# Designing a minibinder against a Salinibacterium DUF2470 protein

The binder covers a mostly helical surface of a DUF2470 domain-containing protein from an unclassified Salinibacterium, where aromatic and aliphatic side chains lie among charged ones. The binder has 69 residues and presents two helices to this surface.

Target sequence: MTSTPTTAPRATPTMRPMSSARGSMKKVCQGPPTLLGRTARSRATIVVMSIFSDDVVQAITSYMNSSQPDTTLLIAQVHGNSPTAESAIMATFDEHRAVFTVTTPDGVDDVEVPWSRPLKFRDEVRAELFRLFETAVTGE

Starting binder: NEEMSLEEAEEGIKAFQELVREFPEARRSGASEEEMERLRRIIKSLLDEDKQYQDYLWRRNVDERLDNQ

In silico complex, binder last:
Amino acid sequence: MTSTPTTAPRATPTMRPMSSARGSMKKVCQGPPTLLGRTARSRATIVVMSIFSDDVVQAITSYMNSSQPDTTLLIAQVHGNSPTAESAIMATFDEHRAVFTVTTPDGVDDVEVPWSRPLKFRDEVRAELFRLFETAVTGE
Amino acid sequence: NEEMSLEEAEEGIKAFQELVREFPEARRSGASEEEMERLRRIIKSLLDEDKQYQDYLWRRNVDERLDNQ
């Protein structure tokens, strides 16, 4: 019985998106993302706990930087408004935005790219990164 | 025993990343609108396939890394 891909016992790769281990403390010195800016008042009271653990942030940023460097650059160029960037790394993220460090002819700088909405799950970060890439490519 | 292998997925995203790299390079060098549209069209034609490879590698490099600690 050899029909097409009978029951490939190599089950699909395991999806375990529920592994957000525990809320990790990210150093966030800015207030709630009220309009992507910070308010002077909120800065002193913000130790915003990221719902993403340091391990989750590390795994995702490492993957983007090692396996998706050109996608990462394009996102930073378009959505981070850094059209002259020559390279970029995804430095970190939290539930509100990703932070990219870009290298331009003028030096090194950090840019922020907000998610379309606050995120809760690791799988949403994947979806948002792909969406940002796709819109950067299509020019939409 | 046969399905998408790690090698296949790695080759797929590597090839796609090489293509994606042309986009920011063209942007920096002031490529014409026609050149940018050519790159967009090529990249768009491969997005679905690349997404399958990306999803596989995300599971292997992100999910399994986190689930196996």

Every structure and outcome here comes from a computer prediction, not a laboratory measurement. Each variant mutates the binder and is compared with the baseline, the best design so far. Its mutations carry forward only if it becomes the new baseline.

## 1. Arg27 and Lys44

What happens on mutating arginine 27 to tyrosine and lysine 44 to aspartate?

Result: The variant is predicted to bind worse. Arg27, in the first helix, grazes the target's Leu74, Gln77 and Val78, whereas tyrosine finds no lasting partner. Position 44, in the second helix, brushes the target's Thr138 either way. The binder shifts and its Leu47 loses the target's Phe133, so the cost may be indirect.

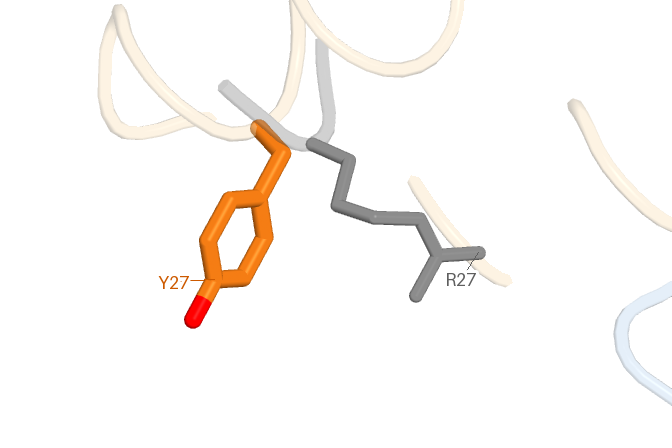
Arginine 27 to tyrosine, with no target residue near enough to draw; close-ups show old side chains in gray, new ones in orange and target residues in blue. Only one of the repeated predictions is pictured each time, with dashes for its possible hydrogen bonds; the description keeps to bonds found in a majority of the models.

## 2. Leu57 and Asp67

How do leucine 57 to lysine and aspartate 67 to tyrosine fare?

Result: The modelled interface deteriorates sharply. Lysine still lies against the target's Tyr63, as leucine does. Tyrosine, at the end of the second helix, gives up aspartate's salt bridge to the target's Arg122, and the binder moves. That lost charge pair is a plausible cause, though it is not tested alone.

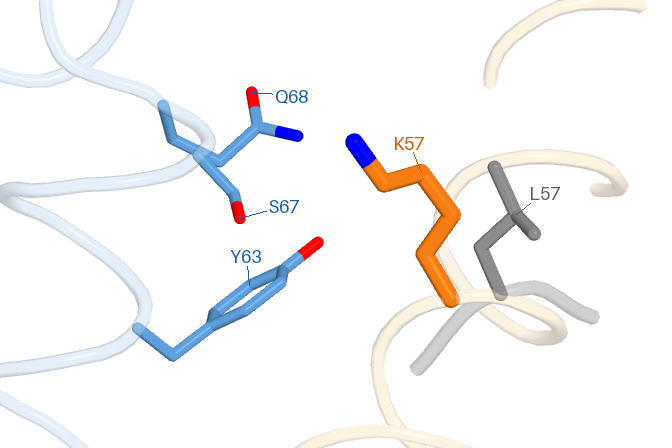
Leucine 57 to lysine, near the target's Tyr63, Ser67 and Gln68.

## 3. Glu2 and Leu66

What follows from glutamate 2 to proline with leucine 66 to arginine?

Result: By the model, this variant is far less likely to bind. Loop position 2 stays off the target. Leu66 nestles among the target's Asp55, Val56, Ala59 and Arg122, while arginine keeps only Arg122 and brings two positive charges together. Lost packing and repulsion probably both contribute.

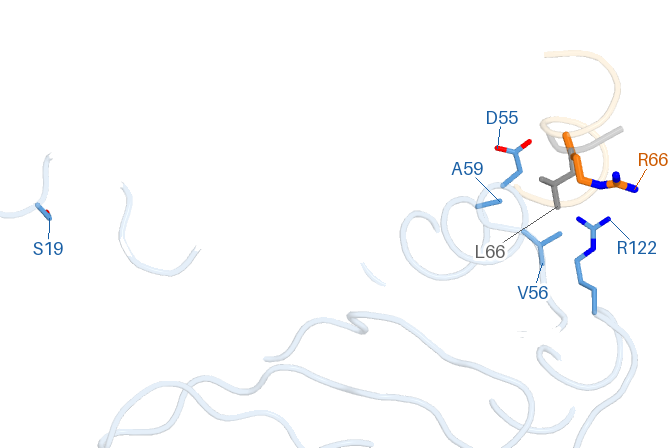
Leucine 66 to arginine, beside the target's Asp55, Val56, Ala59 and Arg122.

## 4. Arg21 and Arg27

What is the effect of arginine 21 to tyrosine and arginine 27 to isoleucine?

Result: The prediction hardly changes, and the baseline stays. Position 21 loses its salt bridge to the target's Asp70, while isoleucine replaces glancing contacts with packing against the target's Gln77 and Pro83. Either the bridge matters little or the new packing offsets it.

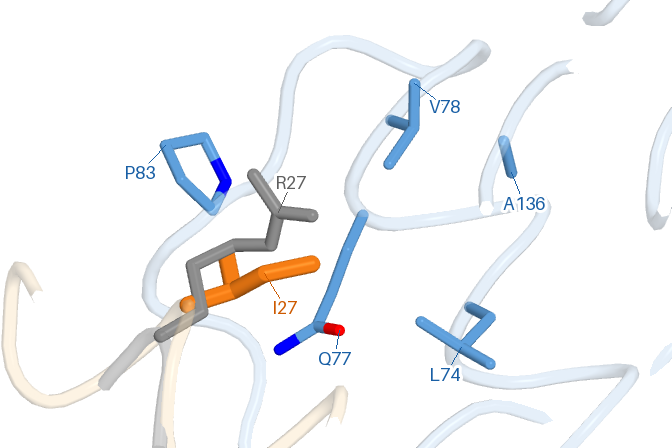
Arginine 27 to isoleucine, near the target's Leu74, Gln77, Val78 and Pro83.

## 5. Glu3 and Leu66

How does the model judge glutamate 3 to tryptophan with leucine 66 to isoleucine?

Result: The pair is expected to hurt. Neither residue at loop position 3 holds a target contact. Isoleucine retains the target's Val56, Ala59 and Arg122 but loses its Asp55. Since isoleucine branches nearer the backbone than leucine, this site may select for shape as well as hydrophobicity.

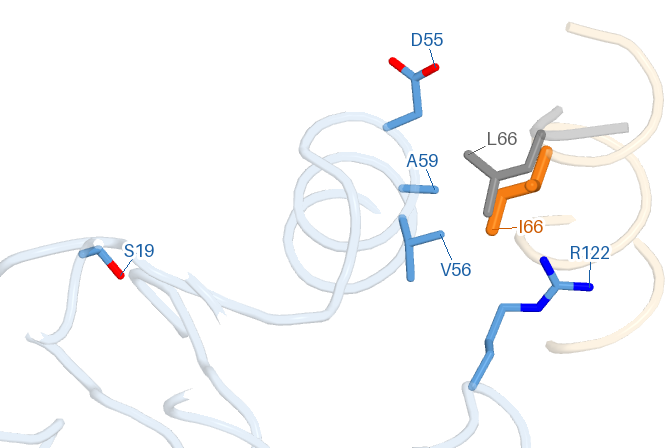
Leucine 66 to isoleucine, beside the target's Asp55, Val56, Ala59 and Arg122.

## 6. Trp58 and Asp63

What comes of tryptophan 58 to leucine and aspartate 63 to glutamate?

Result: The calculation strongly disfavors them and cannot place the binder reliably, so the new contacts are unknown. In the baseline, Trp58 spans the target's Ile60, Tyr63, Arg126 and Leu129, and Asp63 pairs with the target's Arg122. Glutamate preserves the charge, making loss of the broad ring the likelier, though unproven, cause.

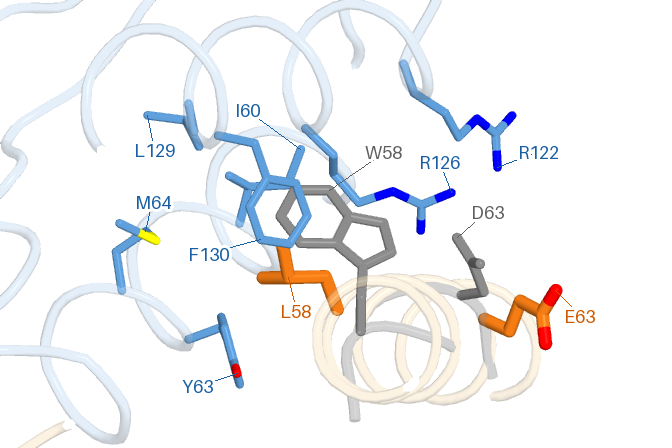
Tryptophan 58 to leucine and aspartate 63 to glutamate, with the target's Ile60, Tyr63, Arg122, Arg126 and Leu129.

## 7. Phe16 and Arg28

What do phenylalanine 16 to leucine and arginine 28 to glutamate do?

Result: Predicted binding is about the same. Leucine takes over phenylalanine's contact with the target's Phe133, suggesting that a ring is unnecessary here. Glutamate drops only arginine's faint contacts with the target's Gln77 and Ala85.

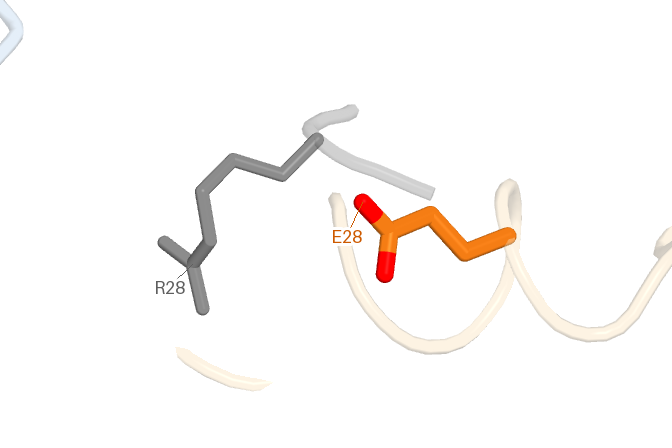
Arginine 28 to glutamate, with no target residue near enough to draw.

## 8. Phe16 and Gln54

What happens when phenylalanine 16 to leucine accompanies glutamine 54 to threonine?

Result: The variant is predicted to bind far better and becomes the baseline. Leu16 now leaves the target's Phe133. In the second helix, Gln54 rests against the target's Gln68 and Phe130, whereas threonine only skims the target's Tyr63 and Arg126. Meanwhile, the binder's Pro24 gains the target's Leu74 and Gln77.

Smaller side chains may let the helices settle differently, but the contacts do not clearly explain the gain. Variant 7 hints that threonine matters, although its own second mutation clouds the comparison.

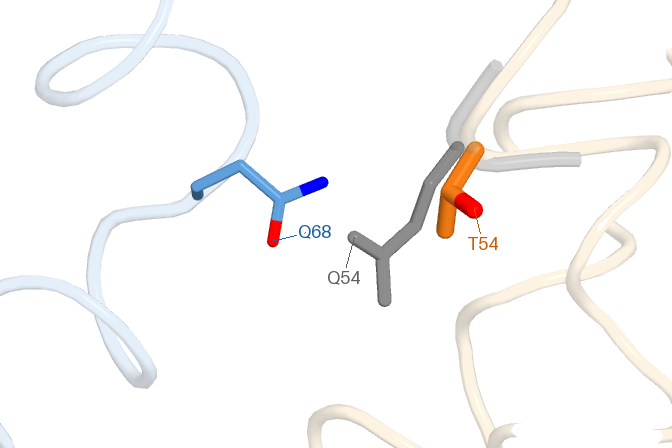
Glutamine 54 to threonine, near the target's Gln68.

## 9. Ile13 and Pro24

How do isoleucine 13 to asparagine and proline 24 to asparagine fare?

Result: The modelled interface improves, and both first-helix mutations join the baseline. Ile13 merely grazes the target's Gln68, while Asn13 hydrogen-bonds to it and to the target's Ser67 backbone. Asn24 trades proline's contact with the target's Gln77 for Leu73, keeps Leu74 and bonds to the Asp70 backbone. Small amides seem suited to these accessible polar groups, though neither can be credited alone.

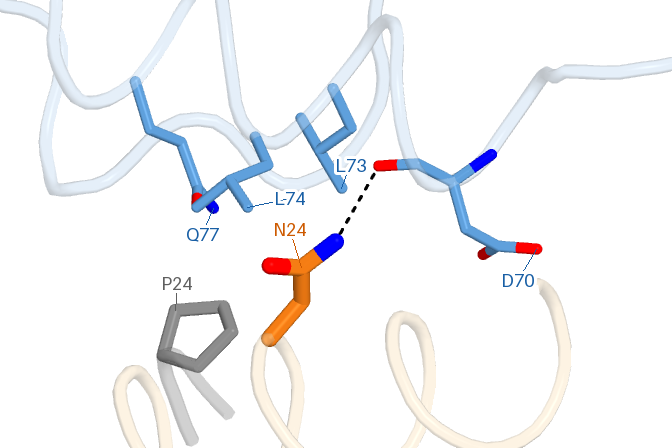
Proline 24 to asparagine, beside the target's Asp70, Leu73, Leu74 and Gln77.

## 10. Thr54 and Asp55

What follows from threonine 54 to serine and aspartate 55 to tyrosine?

Result: The calculation has no clear preference. Serine, also small and polar, keeps threonine's light contacts with the target's Tyr63, Gln68 and Phe130. Tyrosine lies against the target's Arg126, where aspartate forms a salt bridge, so packing may substitute for charge here.

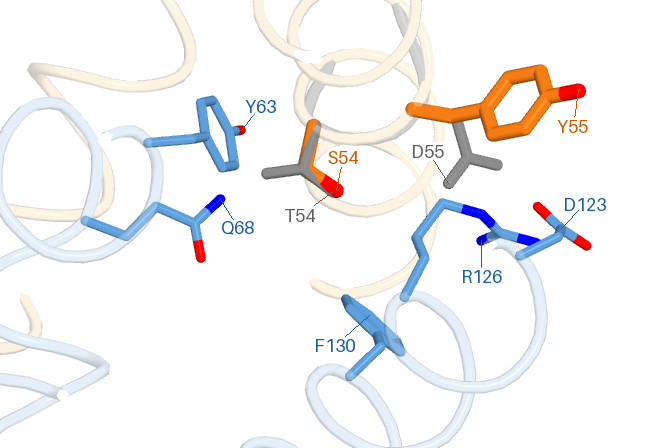
Threonine 54 to serine and aspartate 55 to tyrosine, near the target's Tyr63, Gln68, Arg126 and Phe130.

## 11. Val20 and Asn61

What is the effect of valine 20 to tryptophan and asparagine 61 to valine?

Result: The modelled interface holds level. Val20 meets the target's Asp70, Leu74 and Phe133, while tryptophan keeps only Phe133, so extra bulk brings no extra partners. Position 61 touches the target's Tyr63 whether polar or hydrophobic.

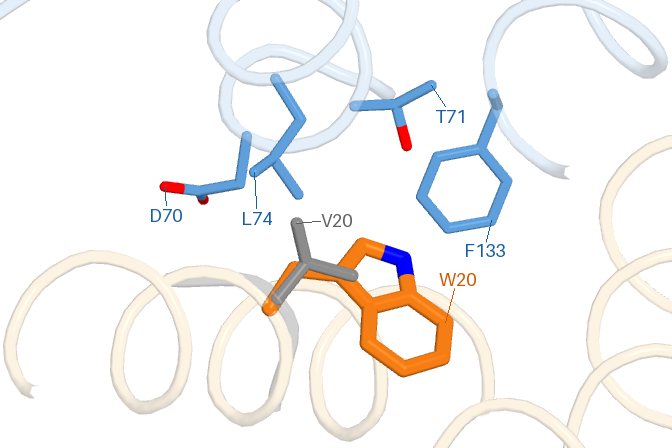
Valine 20 to tryptophan, near the target's Asp70, Leu74 and Phe133.

## 12. Asn61 and Arg65

What comes of asparagine 61 to tyrosine with arginine 65 to proline?

Result: The variant is about as likely to bind, by the model. Tyrosine also maintains the contact with the target's Tyr63. Proline loses arginine's contact with the target's Ala59 and tends to disrupt helices, but may be tolerable this near the chain's end.

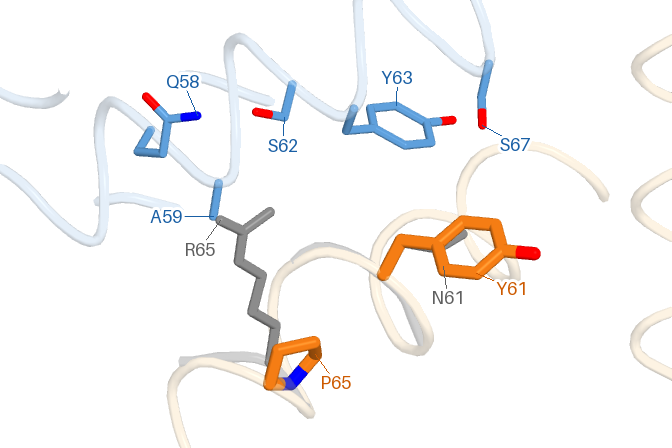
Asparagine 61 to tyrosine and arginine 65 to proline, near the target's Ala59 and Tyr63.

## 13. Phe23 and Asn61

How does the model judge phenylalanine 23 to tyrosine with asparagine 61 to glycine?

Result: They are expected to hurt badly. Either ring at position 23 meets the target's Leu74, but glycine nearly loses the target's Tyr63. The binder shifts, shedding second-helix contacts and bringing its Arg59 near the like-charged target Arg126. Asparagine, valine and tyrosine all serve at 61, so glycine's missing side chain and flexibility are suspects, although the added hydroxyl at 23 may contribute.

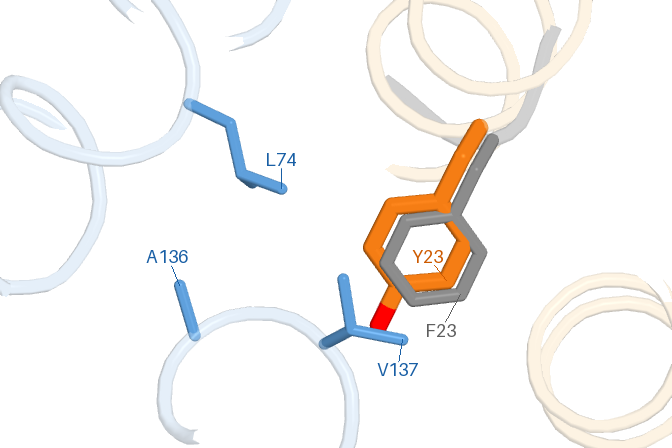
Phenylalanine 23 to tyrosine, near the target's Leu74, Ala136 and Val137.

## 14. Asn24 and Lys51

What do asparagine 24 to isoleucine and lysine 51 to arginine do?

Result: Predicted binding barely moves. Isoleucine keeps the target's Leu73 and Leu74 without the hydrogen bond to the Asp70 backbone, suggesting that bond is dispensable. Arginine retains the target's Phe130, and lysine's close approach to the positive target Arg126 disappears.

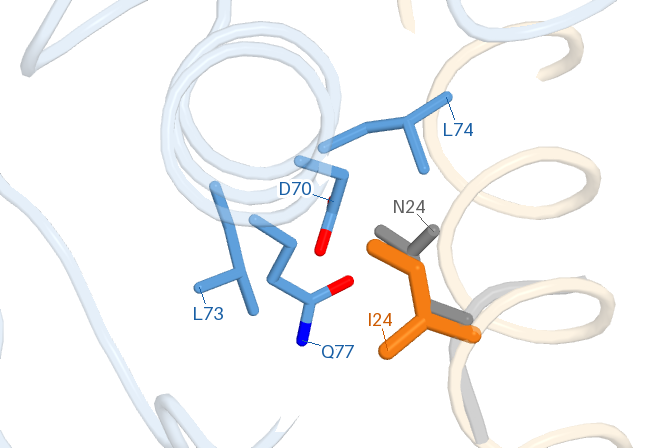
Asparagine 24 to isoleucine, beside the target's Asp70, Leu73, Leu74 and Gln77.

## 15. Val62 and Asp67

What happens with valine 62 to alanine and aspartate 67 to glycine?

Result: The variant is predicted to bind much worse. Val62 sits against the target's Ala59, Ile60 and Tyr63, while the shorter alanine only brushes Ala59. Glycine removes the salt bridge to the target's Arg122, and the binder shifts. Either loss could be responsible, though the echo of variant 2 suggests that Asp67 matters.

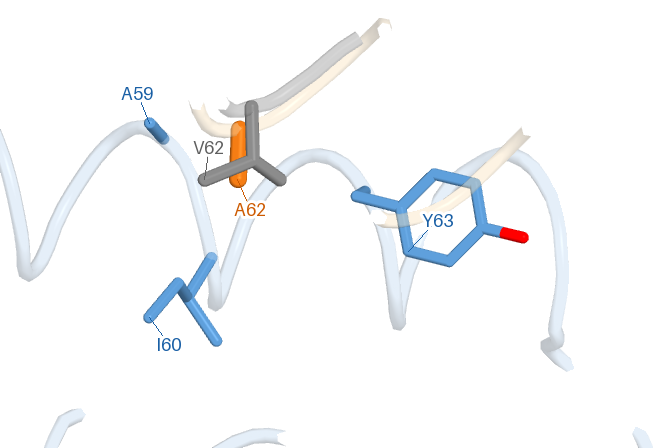
Valine 62 to alanine, beside the target's Ala59, Ile60 and Tyr63.

## 16. Arg21 and Leu47

How do arginine 21 to aspartate and leucine 47 to phenylalanine fare?

Result: The calculation finds little difference. Aspartate turns the salt bridge with the target's Asp70 into a like-charge encounter. Phenylalanine extends leucine's contact with the target's Phe133 to Glu134, Val137 and Thr138. The effects may cancel, or both may be small.

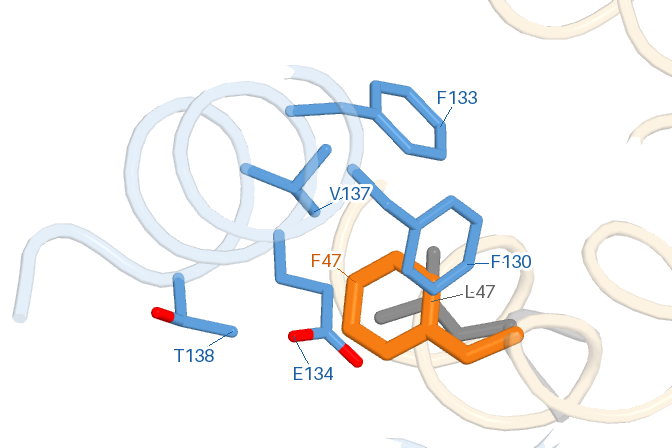
Leucine 47 to phenylalanine, near the target's Phe133, Glu134, Val137 and Thr138.

## 17. Arg27 and Lys51

What follows from arginine 27 to threonine and lysine 51 to valine?

Result: The modelled interface is essentially as good as before, and the baseline stays. Threonine exchanges arginine's hydrogen bond to the target's Gln77 for packing against Gln77 and Pro83. Valine keeps the target's Phe130 and removes the positive charge near Arg126, which suggests that repulsion costs little.

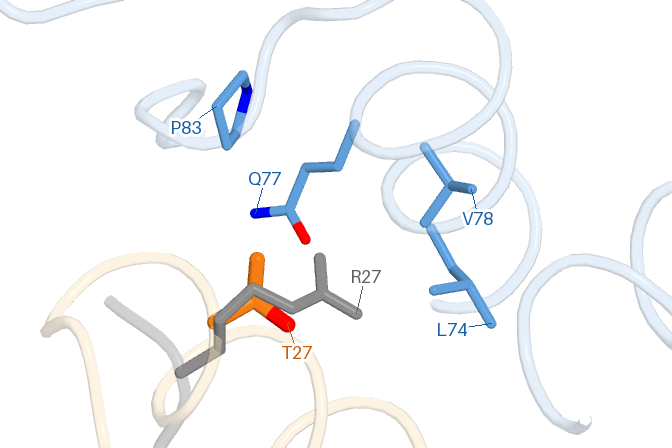
Arginine 27 to threonine, near the target's Leu74, Gln77, Val78 and Pro83.

## What this target wants from a binder

The best design is variant 9, which carries Asn13, Leu16, Asn24 and Thr54. It is predicted to bind far better than the start, with a confidently modelled interface.

Final binder: NEEMSLEEAEEGNKALQELVREFNEARRSGASEEEMERLRRIIKSLLDEDKQYTDYLWRRNVDERLDNQ

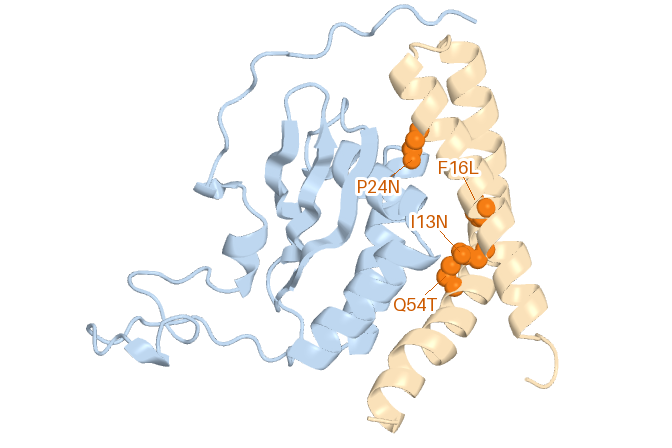
The final complex, with the target in pale blue, the binder in pale orange and side chains that differ from the start as orange spheres.

Because mutations come in pairs, individual preferences remain inferences. The predictions chiefly favor preserving the binder's second helix: a broad aromatic at 58 against the target's Ile60, Tyr63 and Arg126, valine at 62, and leucine at 66 beside the target's Val56 and Ala59. They also favor aspartates at 63 and 67 facing the target's Arg122, and a small polar residue at 54, seen together with Leu16.

On the first helix, they favor amides at 13 and 17 for hydrogen bonding along the target's Ser67 to Thr71, and asparagine or isoleucine at 24 against the target's Leu73 and Leu74. Binder positions 20, 21, 47, 51, 55 and 65 appear more forgiving.

The calculations argue against shrinking binder residues 58 or 62, placing glycine at 61, replacing Leu66, especially with a positive charge, or removing the acid at 67.